Biochemist: The target is transketolase, possibly a single domain of it: MECIVRHSVDDKVTVIAAGVTLHEALLAADELARKDIAIRVIDLFTVKPLDVITIITSAKATGGRVVTVEDHHPEGGIGEAVCAAVAMEPDIVVEQLAVVGVPRSGRSSELLNMFGIGASQIIQAVENLLEMD

The starting antibody Fv, with each chain numbered sequentially, is: VH: EVKLVESGGDLVKPGGSLKLSCAASGFTSKIGPMSWVRQTPDKRLEWVATITIRGSKTYYPDSVKGRFTISRDNAKNTLYLQMSSLKSEDTAMYYCAREQYEDDEVRFYWGQGTTVTVSS VL: DIELTQSPSSLTVTAGEKVTMSCKSSQSLLKEYSGVIYLTWYQQKPGQPPKLLIYWASNRASGVPDRFTGSGSGRDFTLTISSVQAEDLAVYYCQNTYGIRWTFGAGTKLELK

The two are predicted to dock like this:
């Protein structure tokens, strides 16, 4: 069972995070709230197997806008699992943030930012999805 | 290099109108919120307006609401403040300001300001 | 709106002294999900715009010397200068950045004897 760790009635985007990226997603959520943008945060790492119903329900509640963020390469990761889960649903867009290239060492916010999976990249992904409307 | 440059400050009479501009350059994100903050002669800082990412929502304190209008032209990277029904208490240095979270740091940018004087 | 009360309004000190100034908020500036405390400190010298010193209550902005330390939690905040230098003579402001509606303290003026 996936855990919705942050939500409101006016959420515009669903952000799905796990492990070290959860803190970055919560930081992004607080920063976006200061800009009057509400987002929903799901902690995927606390529940296995994947809860497809929770993911689809949240995606629909937030206008079909989803961001996934993970500290692994894209193959076999959270982004691919979420994309598969929503594949039959109309009007759901998923933007995937994952590590590409060199294996990581350390997981400070500075390293996460360098790999494109930090709070600032999550904020940018949310803003980009909202711009599509 | 990030720059914010205000212009349009002037001496005006009470009841008058004035439009301030802020030219922005060097930002990596083009769609973040932008704000005006004023500093009165007694050196107090007061927030006076914010406009959101796409410019669809605007926010004001009660002291200027209904008299000031913030707007932006994203194609020109320019922020505006239209001031009307000016009062002597609107006399201040007006700064354009932008807060960003980037590169795992908070950055807060201020222009050099433009002076508005409202007197008879 | 969130009110910020700064004290003292001014300080006169000798170079090399430790200086402490206070900012008190009428409401908590803590965002519970991230644990971030949205209190900002600025330094302003005559004829200049405010300069960011401290963000999130305790993080020094880039280029700010180690002698500046922000601390506090909840509603009570402190800026400390461990050994005042001549270039530190300025007015210091705290700011609430909890949401869109920014509010500022009245400032603490630091002067050298």
């Amino acid at each position: 069972m996936e855990c919705i760790v942050r939500h409101s009635v006016d959420d515009k985007v669903t952000v799905i995070a796990a492990g070290v990226t959860l803190h970055e997603a919560l930081l992004a959520a607080d920063e976006l709230a200061r800009k009057d943008i509400a987002i929903r945060v799901i902690d995927l790492f606390t529940v296995k197997p994947l809860d497809v119903i929770t993911i689809i329900t949240s995606a629909k509640a937030t206008g079909g806008r989803v961001v996934t963020v993970e500290d692994h390469h894209p193959e076999g990761g959270i982004g691919e699992a979420v994309c598969a889960a929503v594949a039959m649903e109309p009007d759901i867009v998923v933007e995937q943030l994952a590590v590409v290239g060199v294996p990581r060492s350390g997981r400070s916010s500075e390293l996460l930012n360098m790999f494109g999976i930090g709070a600032s990249q999550i904020i940018q992904a949310v803003e980009n999805l909202l711009e599509m409307d | 290099e990030v720059k914010l440059v205000e212009s349009g400050g002037d001496l005006v009479k009470p009841g008058g109108s004035l439009k301030l501009s802020c030219a922005a350059s060097g930002f990596t994100s083009k769609i973040g919120p932008m704000s005006w903050v004023r500093q009165t002669p007694d050196k107090r800082l007061e927030w006076v307006a914010t406009i959101t990412i796409r410019g669809s929502k605007t926010y004001y304190p009660d002291s200027v609401k209904g008299r000031f209008t913030i707007s932006r032209d994203n194609a020109k990277n320019t922020l505006y403040l239209q001031m009307s029904s000016l009062k002597s208490e609107d006399t201040a240095m007006y700064y354009c300001a932008r807060e960003q979270y980037e590169d795992d740091e908070v950055r807060f940018y201020w222009g050099q300001g433009t002076t508005v004087t409202v007197s008879s | 709106d969130i009110e910020l009360t700064q004290s003292p309004s001014s300080l006169t000190v000798t170079a090399g002294e430790k200086v402490t100034m206070s900012c008190k908020s009428s409401q908590s500036l803590l965002k519970e999900y991230s644990g971030v405390i949205y209190l900002t400190w600025y330094q302003q010298k005559p004829g200049q715009p405010p300069k960011l010193l401290i963000y999130w209550a305790s993080n020094r902005a880039s280029g700010v010397p180690d002698r500046f330390t922000g601390s506090g939690s909840g509603r009570d905040f402190t800026l400390t200068i461990s050994s005042v230098q001549a270039e530190d003579l300025a007015v210091y402001y705290c700011q609430n950045t909890y949401g869109i509606r920014w509010t500022f303290g009245a400032g603490t003026k630091l002067e050298l004897k």

Structural biologist: Nothing here is measured; all structures and effects on binding are a model's predictions.

Biochemist: What happens with heavy-chain aspartate 103 to tyrosine and aspartate 104 to threonine?

Structural biologist: Both CDR-H3 aspartates only graze the target, around its Asn113. Predicted affinity falls, and the baseline stays. The model cannot place this candidate confidently, and such light contacts don't explain why.

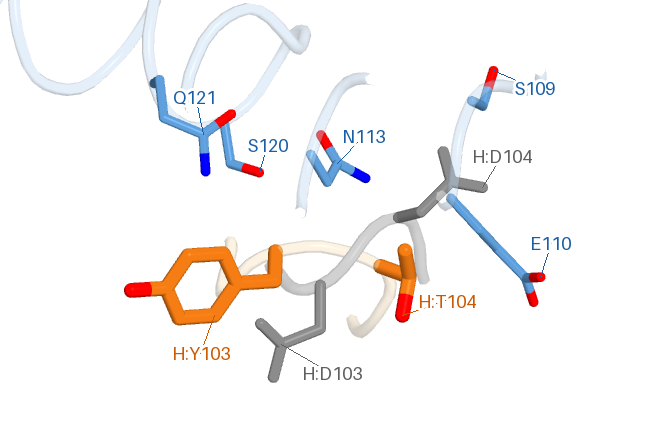
Heavy-chain aspartate 103 to tyrosine and aspartate 104 to threonine near target Asn113 and Ser120, with old side chains gray, new ones orange and target residues blue. Dashes in these pictures mark polar contacts in a single prediction; the text goes by what most predictions agree on, which may be fewer bonds.

Biochemist: And light-chain tyrosine 38 to asparagine?

Structural biologist: This CDR-L1 tyrosine hydrogen-bonds to target Glu31 and lies against both it and Arg34. The candidate comes out behind in the prediction, with no reliable pose. Asparagine can hydrogen-bond too, but probably lacks the ring's reach and surface.

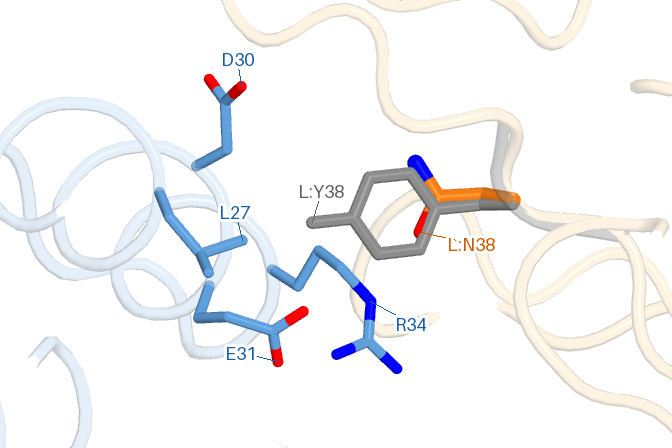
Light-chain tyrosine 38 to asparagine, overlaid on the earlier pose near target Glu31 and Arg34.

Biochemist: What about light-chain tyrosine 33 to valine?

Structural biologist: Tyr33, in the same loop, rests on target Leu26. The substitution is predicted to be deleterious, leaving the binding mode uncertain. Valine is hydrophobic, but may be too short to cover that leucine.

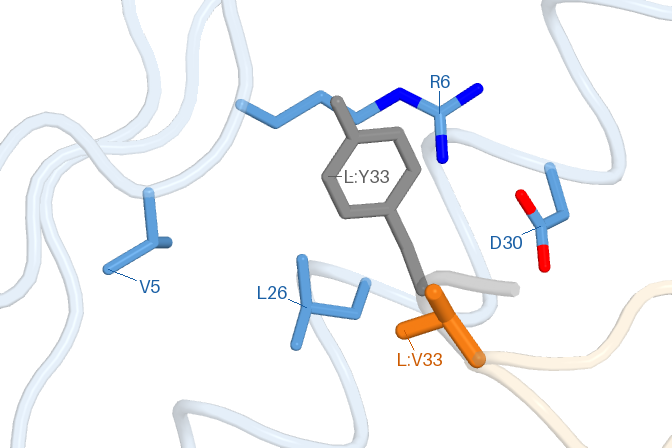
Light-chain tyrosine 33 to valine beside target Leu26.

Biochemist: How does heavy-chain tyrosine 101 to phenylalanine fare?

Structural biologist: This CDR-H3 ring contacts target Glu31, Ala119, Ser120 and Ile123. Predicted affinity rises, making this the baseline. Phenylalanine keeps the Ala119 and Ile123 contacts, and a close approach of like charges, heavy-chain Glu99 and target Glu31, disappears here. The tyrosine hydroxyl had no evident hydrogen bond, so this partly nonpolar patch plausibly prefers a plain ring.

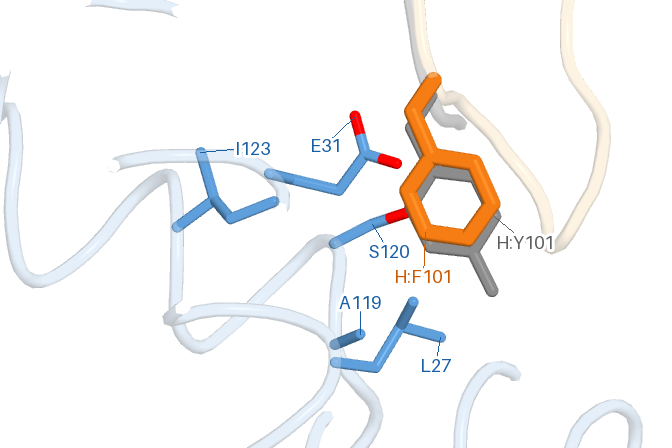
Heavy-chain tyrosine 101 to phenylalanine near target Ala119 and Ile123.

Biochemist: Take light-chain tyrosine 38 to arginine with threonine 97 to isoleucine.

Structural biologist: Tyr38 holds target Glu31 and Arg34, while the backbone of Thr97, in CDR-L3, hydrogen-bonds to that arginine. The candidate is far less likely to bind, by the model, and finds no convincing pose. A new positive charge beside target Arg34 could be unwelcome, though either substitution may be responsible.

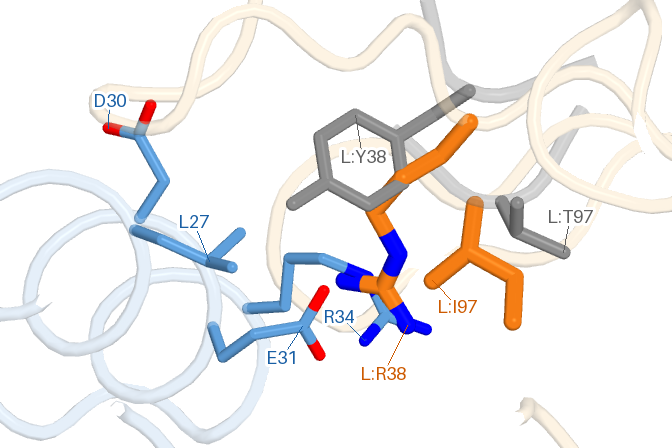
Light-chain tyrosine 38 to arginine and threonine 97 to isoleucine, overlaid on the earlier pose near target Glu31 and Arg34.

Biochemist: And heavy-chain glutamate 99 to tyrosine with light-chain tyrosine 38 to histidine?

Structural biologist: Glu99, in CDR-H3, forms a salt bridge with target Arg34, which Tyr38 also touches while bonding to target Glu31. Predicted affinity is much lower, and the pose is unresolved. Removing the charge partner and shrinking the ring probably weakens the grip on that helix.

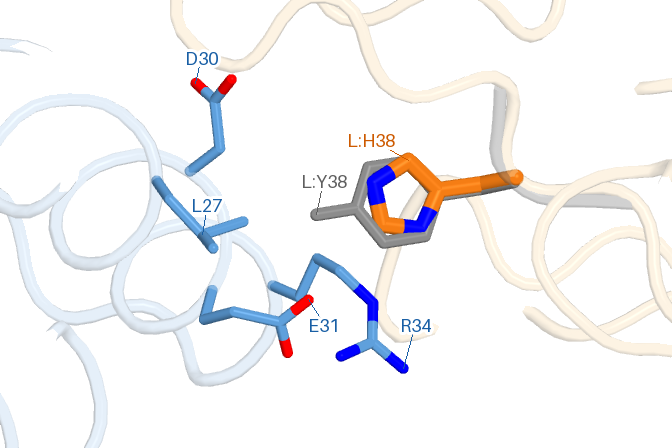
Light-chain tyrosine 38 to histidine, overlaid on the earlier pose near target Glu31 and Arg34.

Biochemist: What of heavy-chain glutamate 99 to glutamine with phenylalanine 101 to valine?

Structural biologist: The glutamate pairs with target Arg34, and the ring covers target Ala119 and Ile123. This candidate comes out far behind in the prediction, without a dependable placement. Glutamine keeps the shape but not the charge, and valine offers less surface; either loss could matter.

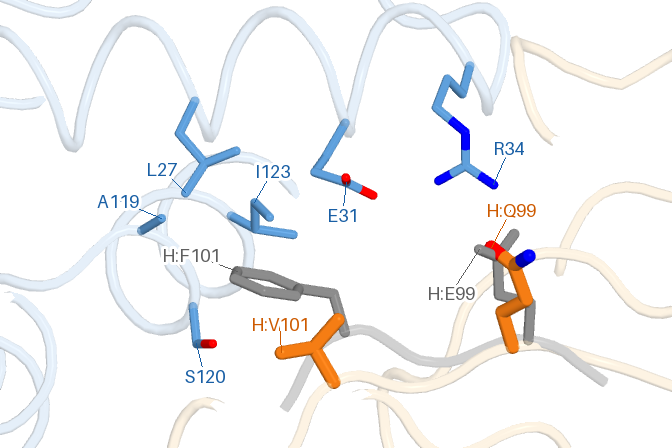
Heavy-chain glutamate 99 to glutamine and phenylalanine 101 to valine, overlaid on the earlier pose near target Arg34 and Ile123.

Biochemist: How about light-chain serine 34 to isoleucine?

Structural biologist: This CDR-L1 serine sits against target Leu27 and Asp30, bonding to the aspartate through both side chain and backbone. Predicted affinity falls sharply, and no trustworthy pose emerges. Isoleucine's side chain cannot donate a hydrogen bond, and its branched bulk may crowd the carboxylate.

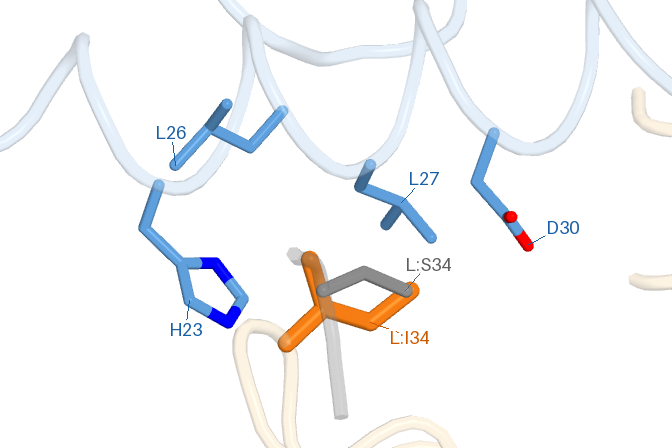
Light-chain serine 34 to isoleucine near target Leu27 and Asp30.

Biochemist: Consider heavy-chain glutamate 99 to asparagine with light-chain glycine 99 to proline.

Structural biologist: Both face target Arg34, the glutamate through its salt bridge, the CDR-L3 glycine just brushing it. The pair is predicted to be strongly deleterious, with the complex poorly defined. The missing charge is again a suspect, but proline could also distort its loop.

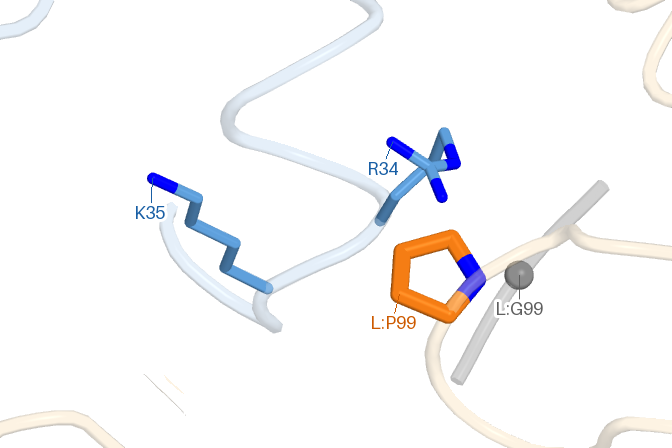
Light-chain glycine 99 to proline, overlaid on the earlier pose near target Arg34 and Lys35.

Biochemist: And heavy-chain tyrosine 59 to lysine?

Structural biologist: Tyr59, in CDR-H2, leans on target Asp36 and hydrogen-bonds to it. By the model, the candidate is much less likely to bind, and its position is uncertain. Lysine complements the charge, but a flexible chain seems a poor replacement for a hydroxyl held on a rigid ring.

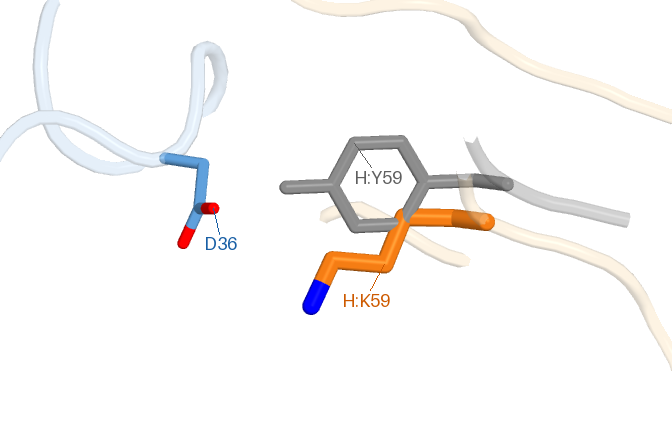
Heavy-chain tyrosine 59 to lysine beside target Asp36.

Biochemist: What follows from heavy-chain isoleucine 31 to phenylalanine with aspartate 104 to asparagine?

Structural biologist: In the baseline, Ile31 of CDR-H1 has no lasting target contact, and Asp104 skims target Ser109, Glu110 and Ser120. Predicted affinity is higher, so both substitutions carry forward. Phe31 reaches target Glu131. Asn104 meets target Asn113 and hydrogen-bonds to Glu24, Ser109, Ser120 and the backbone of Ala119 and Ser120. A neutral amide that both donates and accepts likely suits this acid-flanked site, although the gain cannot be assigned to either substitution alone.

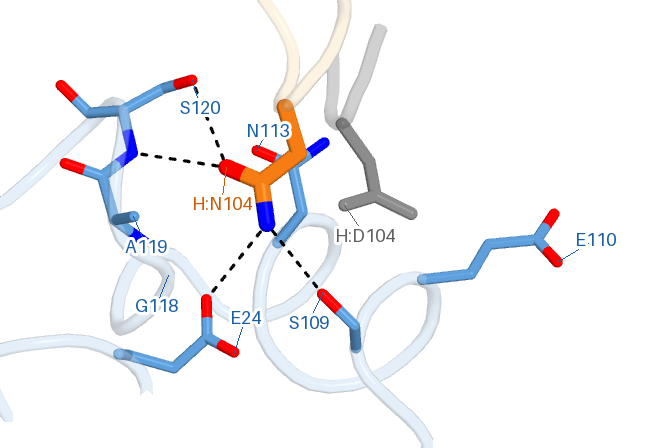
Heavy-chain aspartate 104 to asparagine near target Glu24, Ser109 and Ser120.

Biochemist: What about heavy-chain phenylalanine 101 to glutamine?

Structural biologist: The ring now touches target Glu31, Ala119, Ser120 and Ile123. The candidate comes out behind in the prediction. Glutamine only grazes target Glu31 and Arg34, and the pose shifts. Light-chain Tyr33 gains target His23 and Leu27, while heavy-chain Phe31, Ile53 and Lys57 lose contacts. The ring apparently anchors the antibody's orientation.

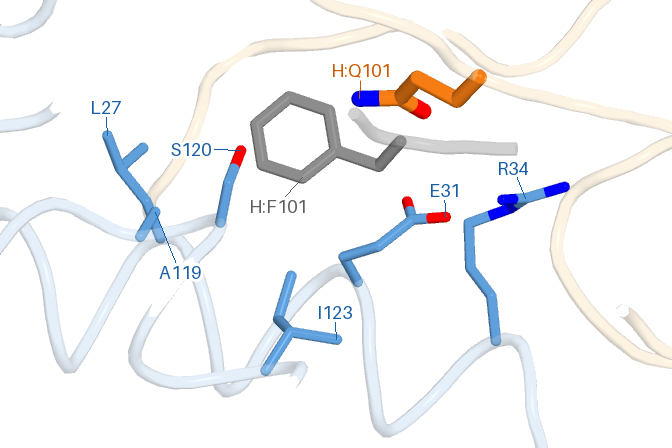
Heavy-chain phenylalanine 101 to glutamine near target Glu31, Arg34 and Ile123.

Biochemist: And light-chain tyrosine 33 to glutamate with serine 34 to histidine?

Structural biologist: Tyr33 lies on target Arg6 and Leu26; Ser34 touches target Leu27 and bonds to Asp30. Predicted affinity falls. Glu33 makes only glancing contact. His34 meets target His23, Leu26 and Leu27 and still bonds to Asp30, though no longer through its backbone. Heavy-chain CDR-H1 gains contacts, but others go, including light-chain Tyr38's packing against target Glu31. Losing the ring over Leu26 may contribute, as with valine.

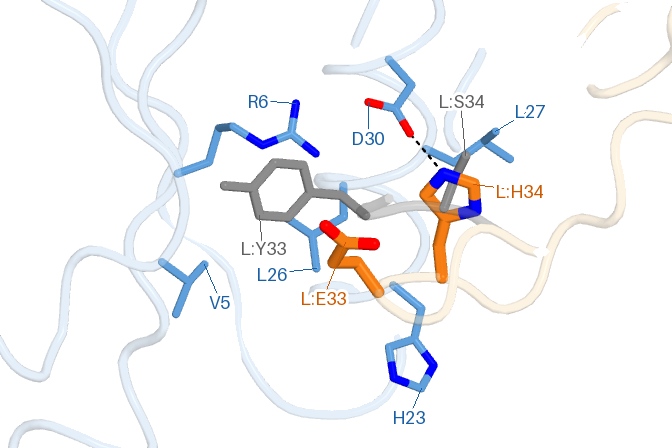
Light-chain tyrosine 33 to glutamate and serine 34 to histidine near target Leu26 and Asp30.

Biochemist: How does heavy-chain glycine 32 to aspartate fare?

Structural biologist: This CDR-H1 glycine has no consistent target contact. The substitution is predicted to be beneficial and joins the baseline. Asp32 forms a salt bridge with target Lys35, heavy-chain Lys30 forms another with target Glu131, and heavy-chain Phe31 gains target Ile37 and Glu127. These seem to outweigh Asp32's closeness to the like-charged Glu127 and the lost bridge from heavy-chain Lys57 to target Asp36.

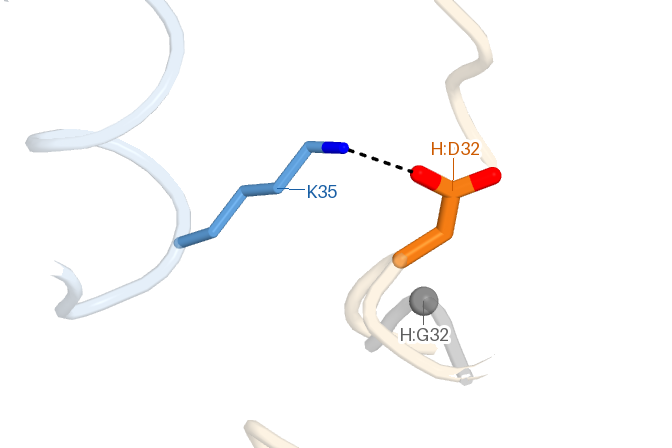
Heavy-chain glycine 32 to aspartate beside target Lys35.

Biochemist: Which design is best overall?

Structural biologist: The one with heavy-chain Phe31, Asp32, Phe101 and Asn104 and the original light chain. Its predicted affinity is much higher than the start's, with moderate confidence in the interface. Its sequence is: VH: EVKLVESGGDLVKPGGSLKLSCAASGFTSKFDPMSWVRQTPDKRLEWVATITIRGSKTYYPDSVKGRFTISRDNAKNTLYLQMSSLKSEDTAMYYCAREQFEDNEVRFYWGQGTTVTVSS VL: DIELTQSPSSLTVTAGEKVTMSCKSSQSLLKEYSGVIYLTWYQQKPGQPPKLLIYWASNRASGVPDRFTGSGSGRDFTLTISSVQAEDLAVYYCQNTYGIRWTFGAGTKLELK

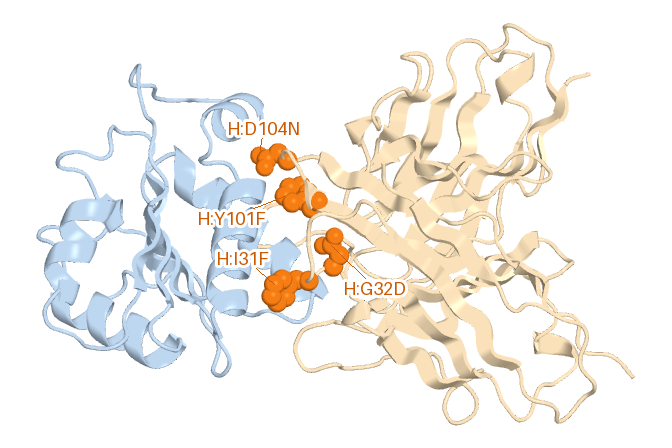
The final complex, with the target pale blue, the binder pale orange and side chains that differ from the start as orange spheres.

Biochemist: So what does this target want from a binder?

Structural biologist: The predictions favor aromatic rings on its helices: heavy-chain Phe101 over target Ala119 and Ile123, light-chain Tyr33 over target Leu26, and light-chain Tyr38 against target Glu31 and Arg34. They favor hydroxyls for its aspartates, light-chain Ser34 for Asp30 and heavy-chain Tyr59 for Asp36. Its Lys35 suits an acid at heavy-chain 32, and its Arg34 probably needs heavy-chain Glu99, though that was never changed alone. Heavy-chain Asn104 near target Ser120 and Phe31 near target Ile37 are supported as a pair.

They argue against trading those rings for small or flexible side chains, putting hydrophobic bulk against target Asp30, or assuming an opposite charge can replace a well-placed tyrosine.